Biochemist: How does a helical minibinder grip a site that mixes exposed strands, greasy side chains and charged loops? It must cover the nonpolar surface without stranding polar groups. The target is a bacterial integron gene cassette protein.

Target sequence: MPSSTQHAAHALPMLLDATKGSIQLGNLPILIGPTLTRDEARVAFATLMHGERDVGTGYVWLSLHQLSLGGAPAGISLCFHGQQLDMVTMGVNLPGATLEDGWPTQAAIDAEVAFMRRTLGAALGRKLAGGHARFDWGEAWARFDPKGFMASSGIRYAPRP

Starting binder: RDEEDFPLDEEDGTSPEGFARYLARLMFEELSENYSHLSRSELYLILRQEMQQIIREREFARR

Folding the sequences together gives this model.
Amino acid sequence: MPSSTQHAAHALPMLLDATKGSIQLGNLPILIGPTLTRDEARVAFATLMHGERDVGTGYVWLSLHQLSLGGAPAGISLCFHGQQLDMVTMGVNLPGATLEDGWPTQAAIDAEVAFMRRTLGAALGRKLAGGHARFDWGEAWARFDPKGFMASSGIRYAPRP
Amino acid sequence: RDEEDFPLDEEDGTSPEGFARYLARLMFEELSENYSHLSRSELYLILRQEMQQIIREREFARR
């Protein structure tokens, strides 16, 4: 029987809220959502950040790790335009995903897409038909991206009506 | 253009799958040096986040 010290999945669960498209990370007091600013995110999520990339065009990515989504290890990236959160991209590392030369096989990618469609669909109370769903706060997607040969999942916030 | 003979893009020099595997190899070496304490699966998750950002940046640049 493996010891508890070999359990590597100690990560903050992501809880999505379908009403506003917000994301709670574990018990942290600050929600990811359309009113979160870049400066607030840097402070609130400092211990989860593994990277920040300034694109040089007004867009900045903050990358978080040590999360879980639907029980799988997860990472997310917060894309800010200026101080405004534009989108949250998400990825998971499914158990048993086969890698070839350091990258998932097509079968592993398809499994991640299916997992993310189910997981985001359940969390947001909406079937991601064709890998996409619209909400009054924005949209969610989970699909194969042939340009990057990867699963692509996330949410994007739209302006209010 | 012939099927299996074409390069996809002169910038990339490979198909989308080949480009992803090439970048994974390069970035994994750098990530392993900077994050030697992380497991292989943690490193791959970080790598995939980085590549997703690159793809979205290309989309931004096309606007």

Structural biologist: Every structure and outcome here is a model's prediction, not a measurement. We compare each design with the baseline, the best binder so far.

Biochemist: True or false: E17N, M51T and R56V together change predicted binding very little.

Structural biologist: True. In the first helix, N17 keeps glutamate's contact with target F149. In the second, V56 escapes the like charge of target R143, but T51 only grazes target W103 and M150, where methionine packs. Gain and loss may cancel. The baseline stays.

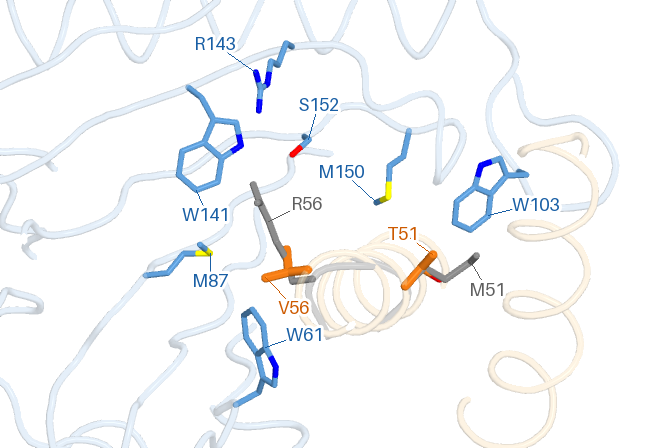
R56V and M51T near target W61, M87, W103 and M150, with old side chains gray, new ones orange and target residues blue. In every panel, a dashed line is a polar contact in that particular model; the description keeps to bonds found in a majority of the models.

Biochemist: Do R21Y and L45F reduce predicted binding?

Structural biologist: No, it holds, and we keep the baseline. Y21 trades arginine's backbone hydrogen bonds and salt bridge to target E100 for packing on target W103 and F149. In the second helix, F45 keeps leucine's contacts and adds target G91.

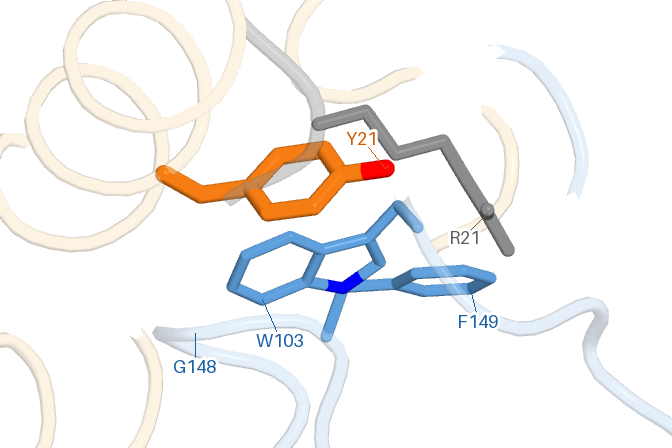
R21Y near target W103 and F149, with the old binder laid onto the new pose.

Biochemist: Is R21Y with Q49T harmful or helpful?

Structural biologist: Harmful, the model says, and it cannot place the binder reliably. Q49, in the second helix, normally hydrogen-bonds to target H50 and the backbone of target L64 and I76. Since R21Y is tolerated in the previous design, I suspect threonine's short reach.

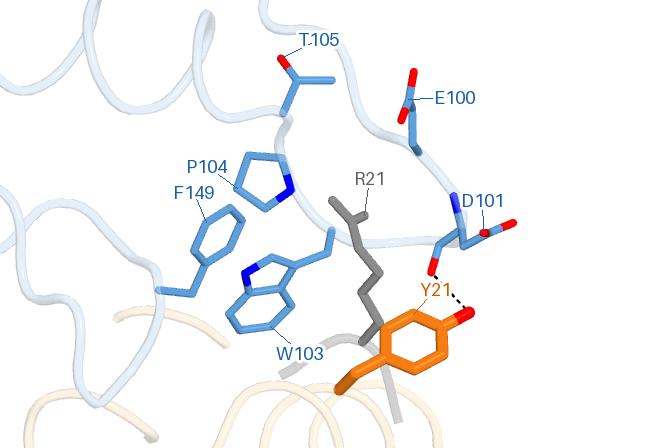
R21Y near target E100, D101 and W103.

Biochemist: Would E17A with Q49T strengthen the predicted grip?

Structural biologist: No, it weakens it, again leaving the pose uncertain. Alanine trims the side chain lying on target F149, but the shared edit is Q49T, which adds to my suspicion.

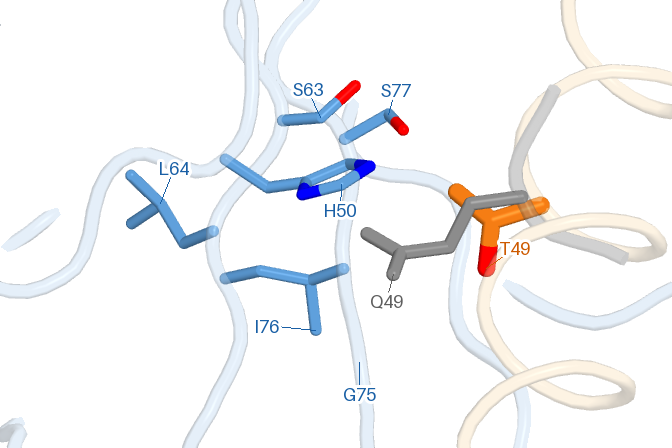
Q49T near target H50, L64 and I76.

Biochemist: Would A24V with Q53Y be a step backward?

Structural biologist: Yes, predicted binding worsens, with no trustworthy pose. In the baseline, first-helix A24 rests on target W103, and second-helix Q53 hydrogen-bonds to target S63 and S77. Either larger replacement might crowd its site.

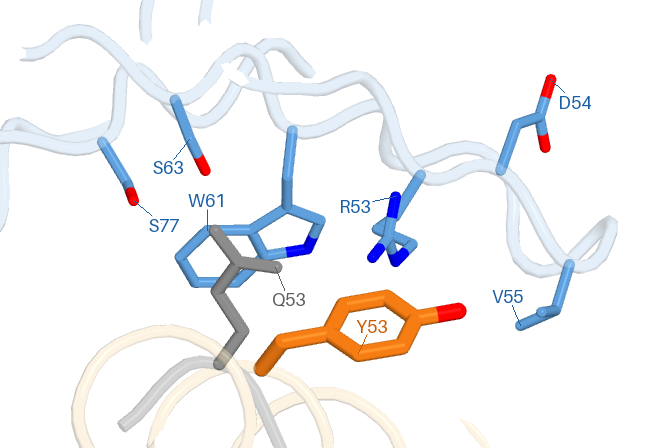
Q53Y near target W61, S63 and S77.

Biochemist: True or false: L45F with I55S is predicted to bind less tightly than the baseline.

Structural biologist: True, and the binder's placement is doubtful. L45F is tolerated alongside R21Y, so the likelier cause is small, polar serine replacing the second-helix isoleucine that covers target M150.

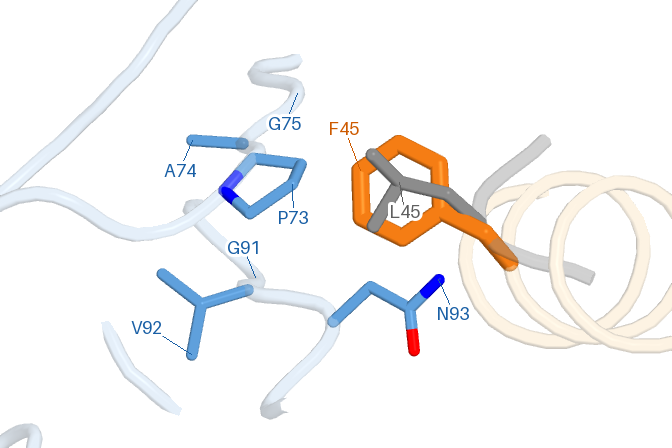
L45F near target A74, G75 and V92.

Biochemist: True or false: E17K with Q53F barely changes predicted binding.

Structural biologist: True, so the baseline stands. K17 still touches target F149 despite the reversed charge. F53 gives up the serine hydrogen bonds but packs on target R53 and W61, perhaps compensating. A ring can evidently fit here.

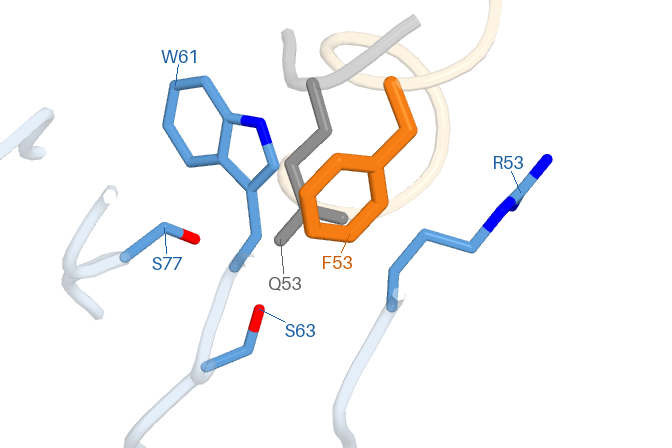
Q53F near target R53, W61, S63 and S77.

Biochemist: Do L47W, Q49F and E59Y reduce predicted binding?

Structural biologist: Yes, and no convincing pose emerges. These second-helix edits enlarge the leucine on target W103, remove Q49's hydrogen-bonding amide and remove the charge paired with target K147. Any could matter.

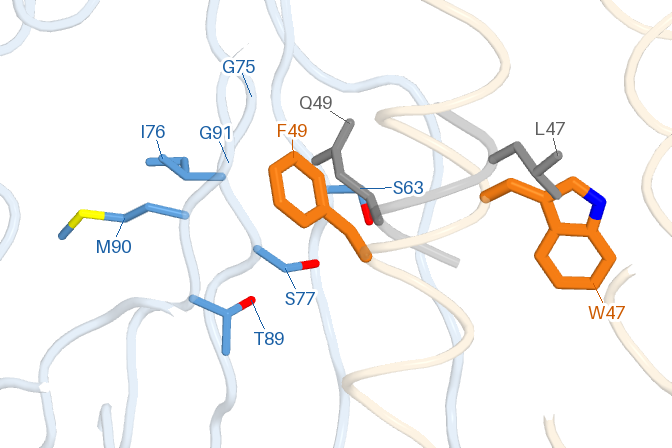
Q49F and L47W, with target S63, G75, I76 and S77.

Biochemist: Is A20I with L45F harmful or helpful?

Structural biologist: Helpful in the prediction, and this becomes the baseline. First-helix I20 offers target W103 more hydrocarbon than alanine does. F45 lies over target A74, G91, V92 and N93, where small residues plausibly leave room for a flat ring. Neither edit is tested alone.

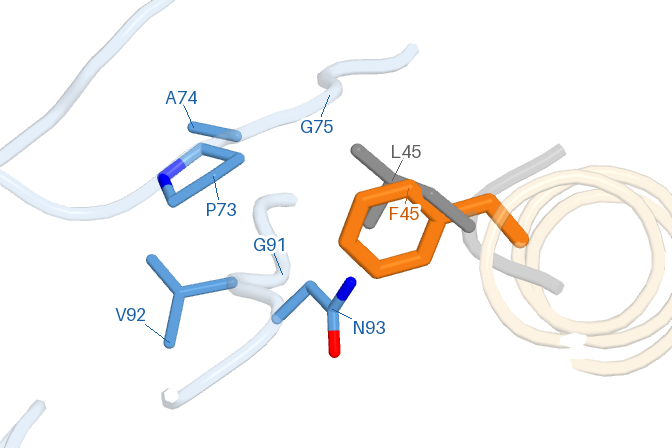
L45F near target A74, G91, V92 and N93.

Biochemist: Would A24V with F28A strengthen the modelled grip?

Structural biologist: No, it weakens it, and the pose is unreliable. Both sit in the first helix, with A24 skimming the target's W103 loop and F28 resting on target G102. Valine may crowd that loop, or losing the ring may cost packing.

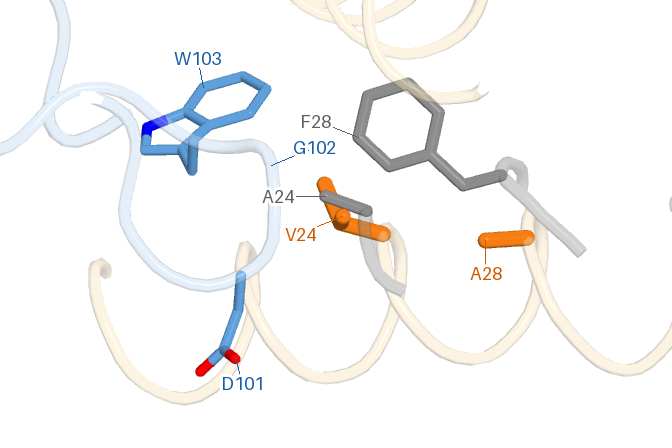
A24V and F28A near target D101, G102 and W103.

Biochemist: Would F6L with Y44R be a step backward?

Structural biologist: No, a large predicted step forward, and we keep both. Loop position 6 has no lasting target contact either way. In the second helix, Y44 packs on target W103 and P104, whereas R44 lies on target G102, and binder R48 now covers P104. Arginine might suit this acidic loop, but the contacts don't explain so large a gain.

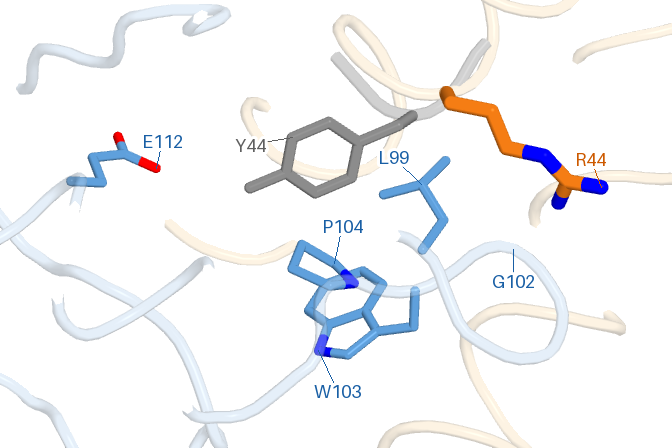
Y44R near target G102, W103 and P104.

Biochemist: True or false: with L8E, R56I and E57S, predicted binding is looser.

Structural biologist: False; it is tighter, and all three join the baseline. I56 packs on target W61 and M87 without arginine's likely repulsion from target R143 and R156. S57 keeps a hydrogen bond to W61, while binder E50 takes over the salt bridge to target R53. Loop position 8 has no steady contact. Charge relief may contribute, though the earlier design with R56V shows no net gain.

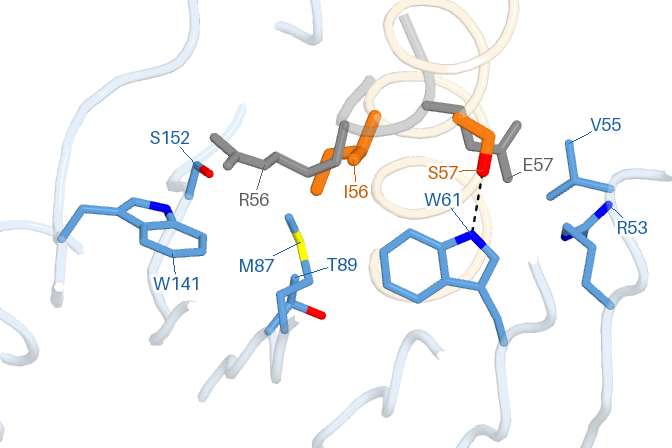
R56I and E57S near target R53, V55, W61 and M87.

Biochemist: True or false: E42P, E59R and F60Y leave predicted binding nearly unchanged.

Structural biologist: False; it deteriorates, so we drop them. R59 switches salt-bridge partners from target K147 to D145. Y60 still packs on target Y59, but leaves target C79 and hydrogen-bonds to target D86. P42 has no steady target contact, though proline could disturb the second helix.

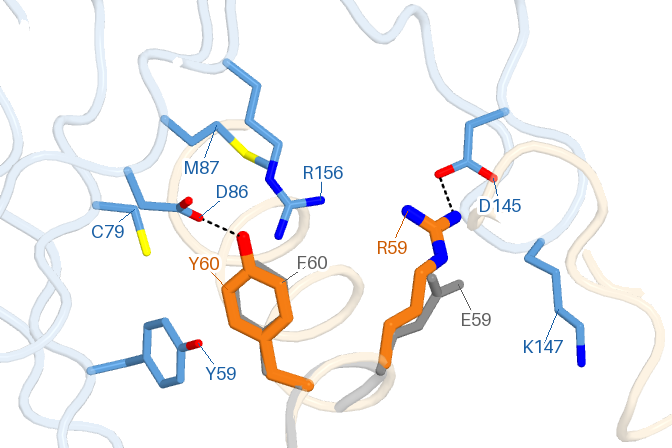
F60Y and E59R near target Y59, D86, D145 and K147.

Biochemist: Do E17L, R21K and F45Y reduce predicted binding?

Structural biologist: Yes, greatly. L17 stays on target F149. K21 pairs with target D101 instead of E100 and loses arginine's backbone hydrogen bonds. Y45 hydrogen-bonds to the backbone of target G75 and G91 but leaves target A74 and N93. Those bonds may not repay the cost of burying a hydroxyl, though the blame could lie elsewhere.

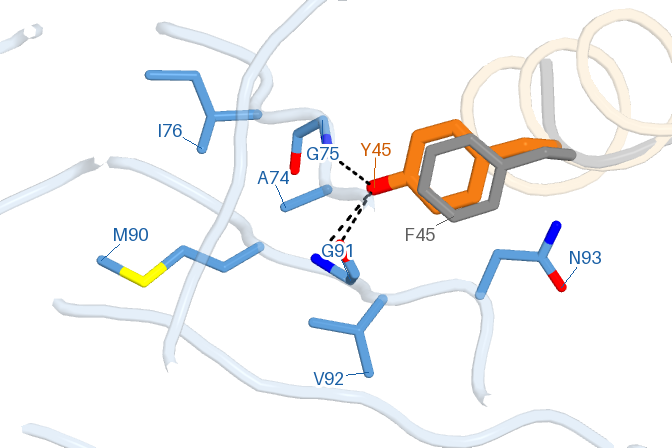
F45Y near target A74, G75, G91 and N93.

Biochemist: Is D2T with E3F harmful or helpful?

Structural biologist: Harmful, by prediction. These N-terminal loop positions have no steady hold on the target before or after. Binder M51 slips off target M150, but the contacts don't say why.

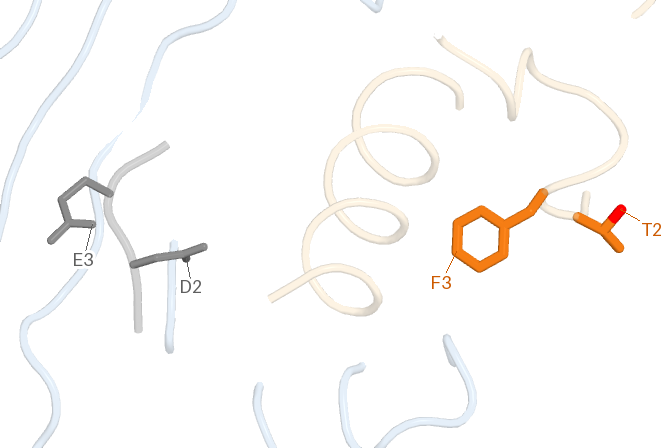
E3F and D2T, with the old binder laid onto the new pose and no target residue close enough to draw.

Biochemist: Would R1M with Q53N strengthen the predicted grip?

Structural biologist: No, it weakens it. Position 1 has no steady contact. N53 keeps the hydrogen bonds to target S63 and S77 but swaps target R53 for T89. Binder I20, L47 and M51 also lose packing, so the shorter amide may shift the binder.

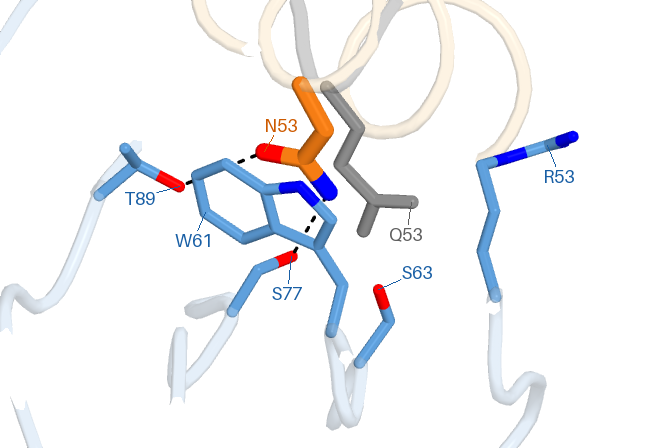
Q53N near target R53, S63, S77 and T89.

Biochemist: Would G13Y with F28R be a step backward?

Structural biologist: Yes, predicted binding worsens sharply. Neither original residue holds the target steadily in this baseline, nor does Y13, and R28 merely brushes target G102. Binder R44 and R48 lose packing on that loop. Perhaps the loop glycine or the phenylalanine supports the binder's own fold.

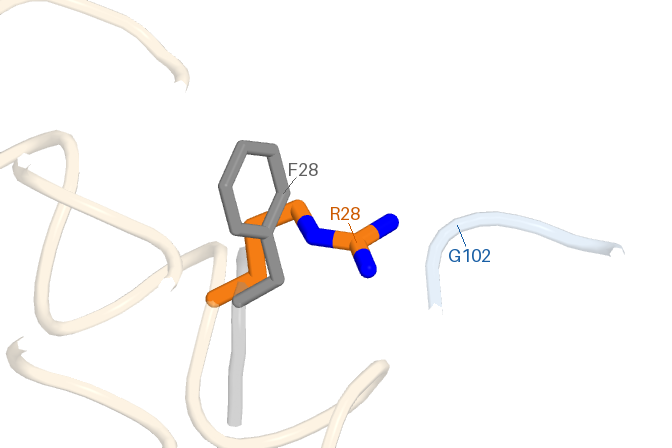
F28R near target G102.

Biochemist: True or false: P16D with L38A is predicted to bind less tightly.

Structural biologist: False; it is roughly equal, and the baseline stays. First-helix P16 packs on target K147, whereas D16 hardly reaches it and forms no salt bridge. Loop position 38 has no steady contact either way.

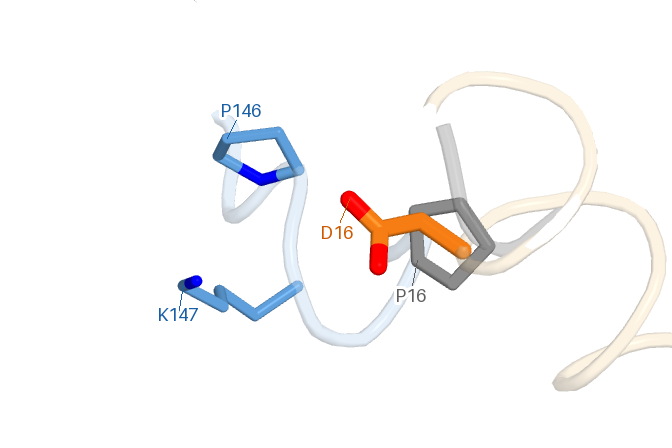
P16D near target P146 and K147.

Biochemist: Which design comes out best?

Structural biologist: The one carrying F6L, L8E, A20I, Y44R, L45F, R56I and E57S. It is predicted to bind far better than the start, with a confidently modelled interface.

Final binder: RDEEDLPEDEEDGTSPEGFIRYLARLMFEELSENYSHLSRSELRFILRQEMQQIIISREFARR

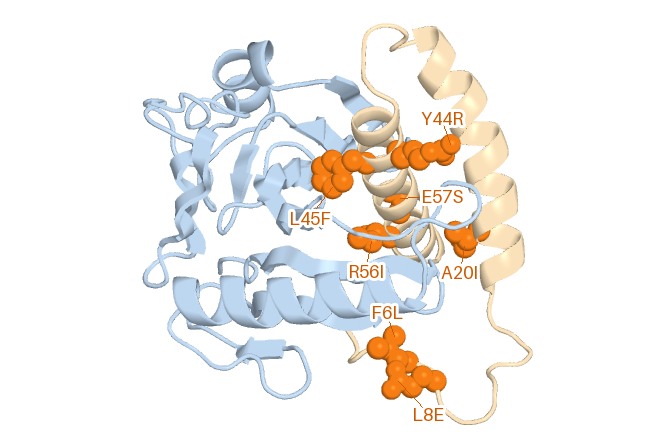
The final complex, with the target pale blue, the binder pale orange and side chains that differ from the start as orange spheres.

Biochemist: What does this target want from a binder?

Structural biologist: The predictions favor nonpolar cover around target W103 and M150, from binder I20, a small A24, L47 and M51, with arginines at 21, 44 and 48 along the W103 loop. On the strands, they favor binder F45 over target G91 and V92, I56 on target W61 and M87, and F60 on target Y59. Binder Q49 and Q53 supply long hydrogen-bonding amides, S57 a short hydroxyl, and E50 and E59 acids facing target R53 and K147.

They argue most consistently against replacing binder Q49 or putting valine at 24, and more tentatively against serine at 55, tyrosine at 45 and a positive charge at 56. Since the edits come in groups, these preferences are inferences, and even positions away from the interface deserve care.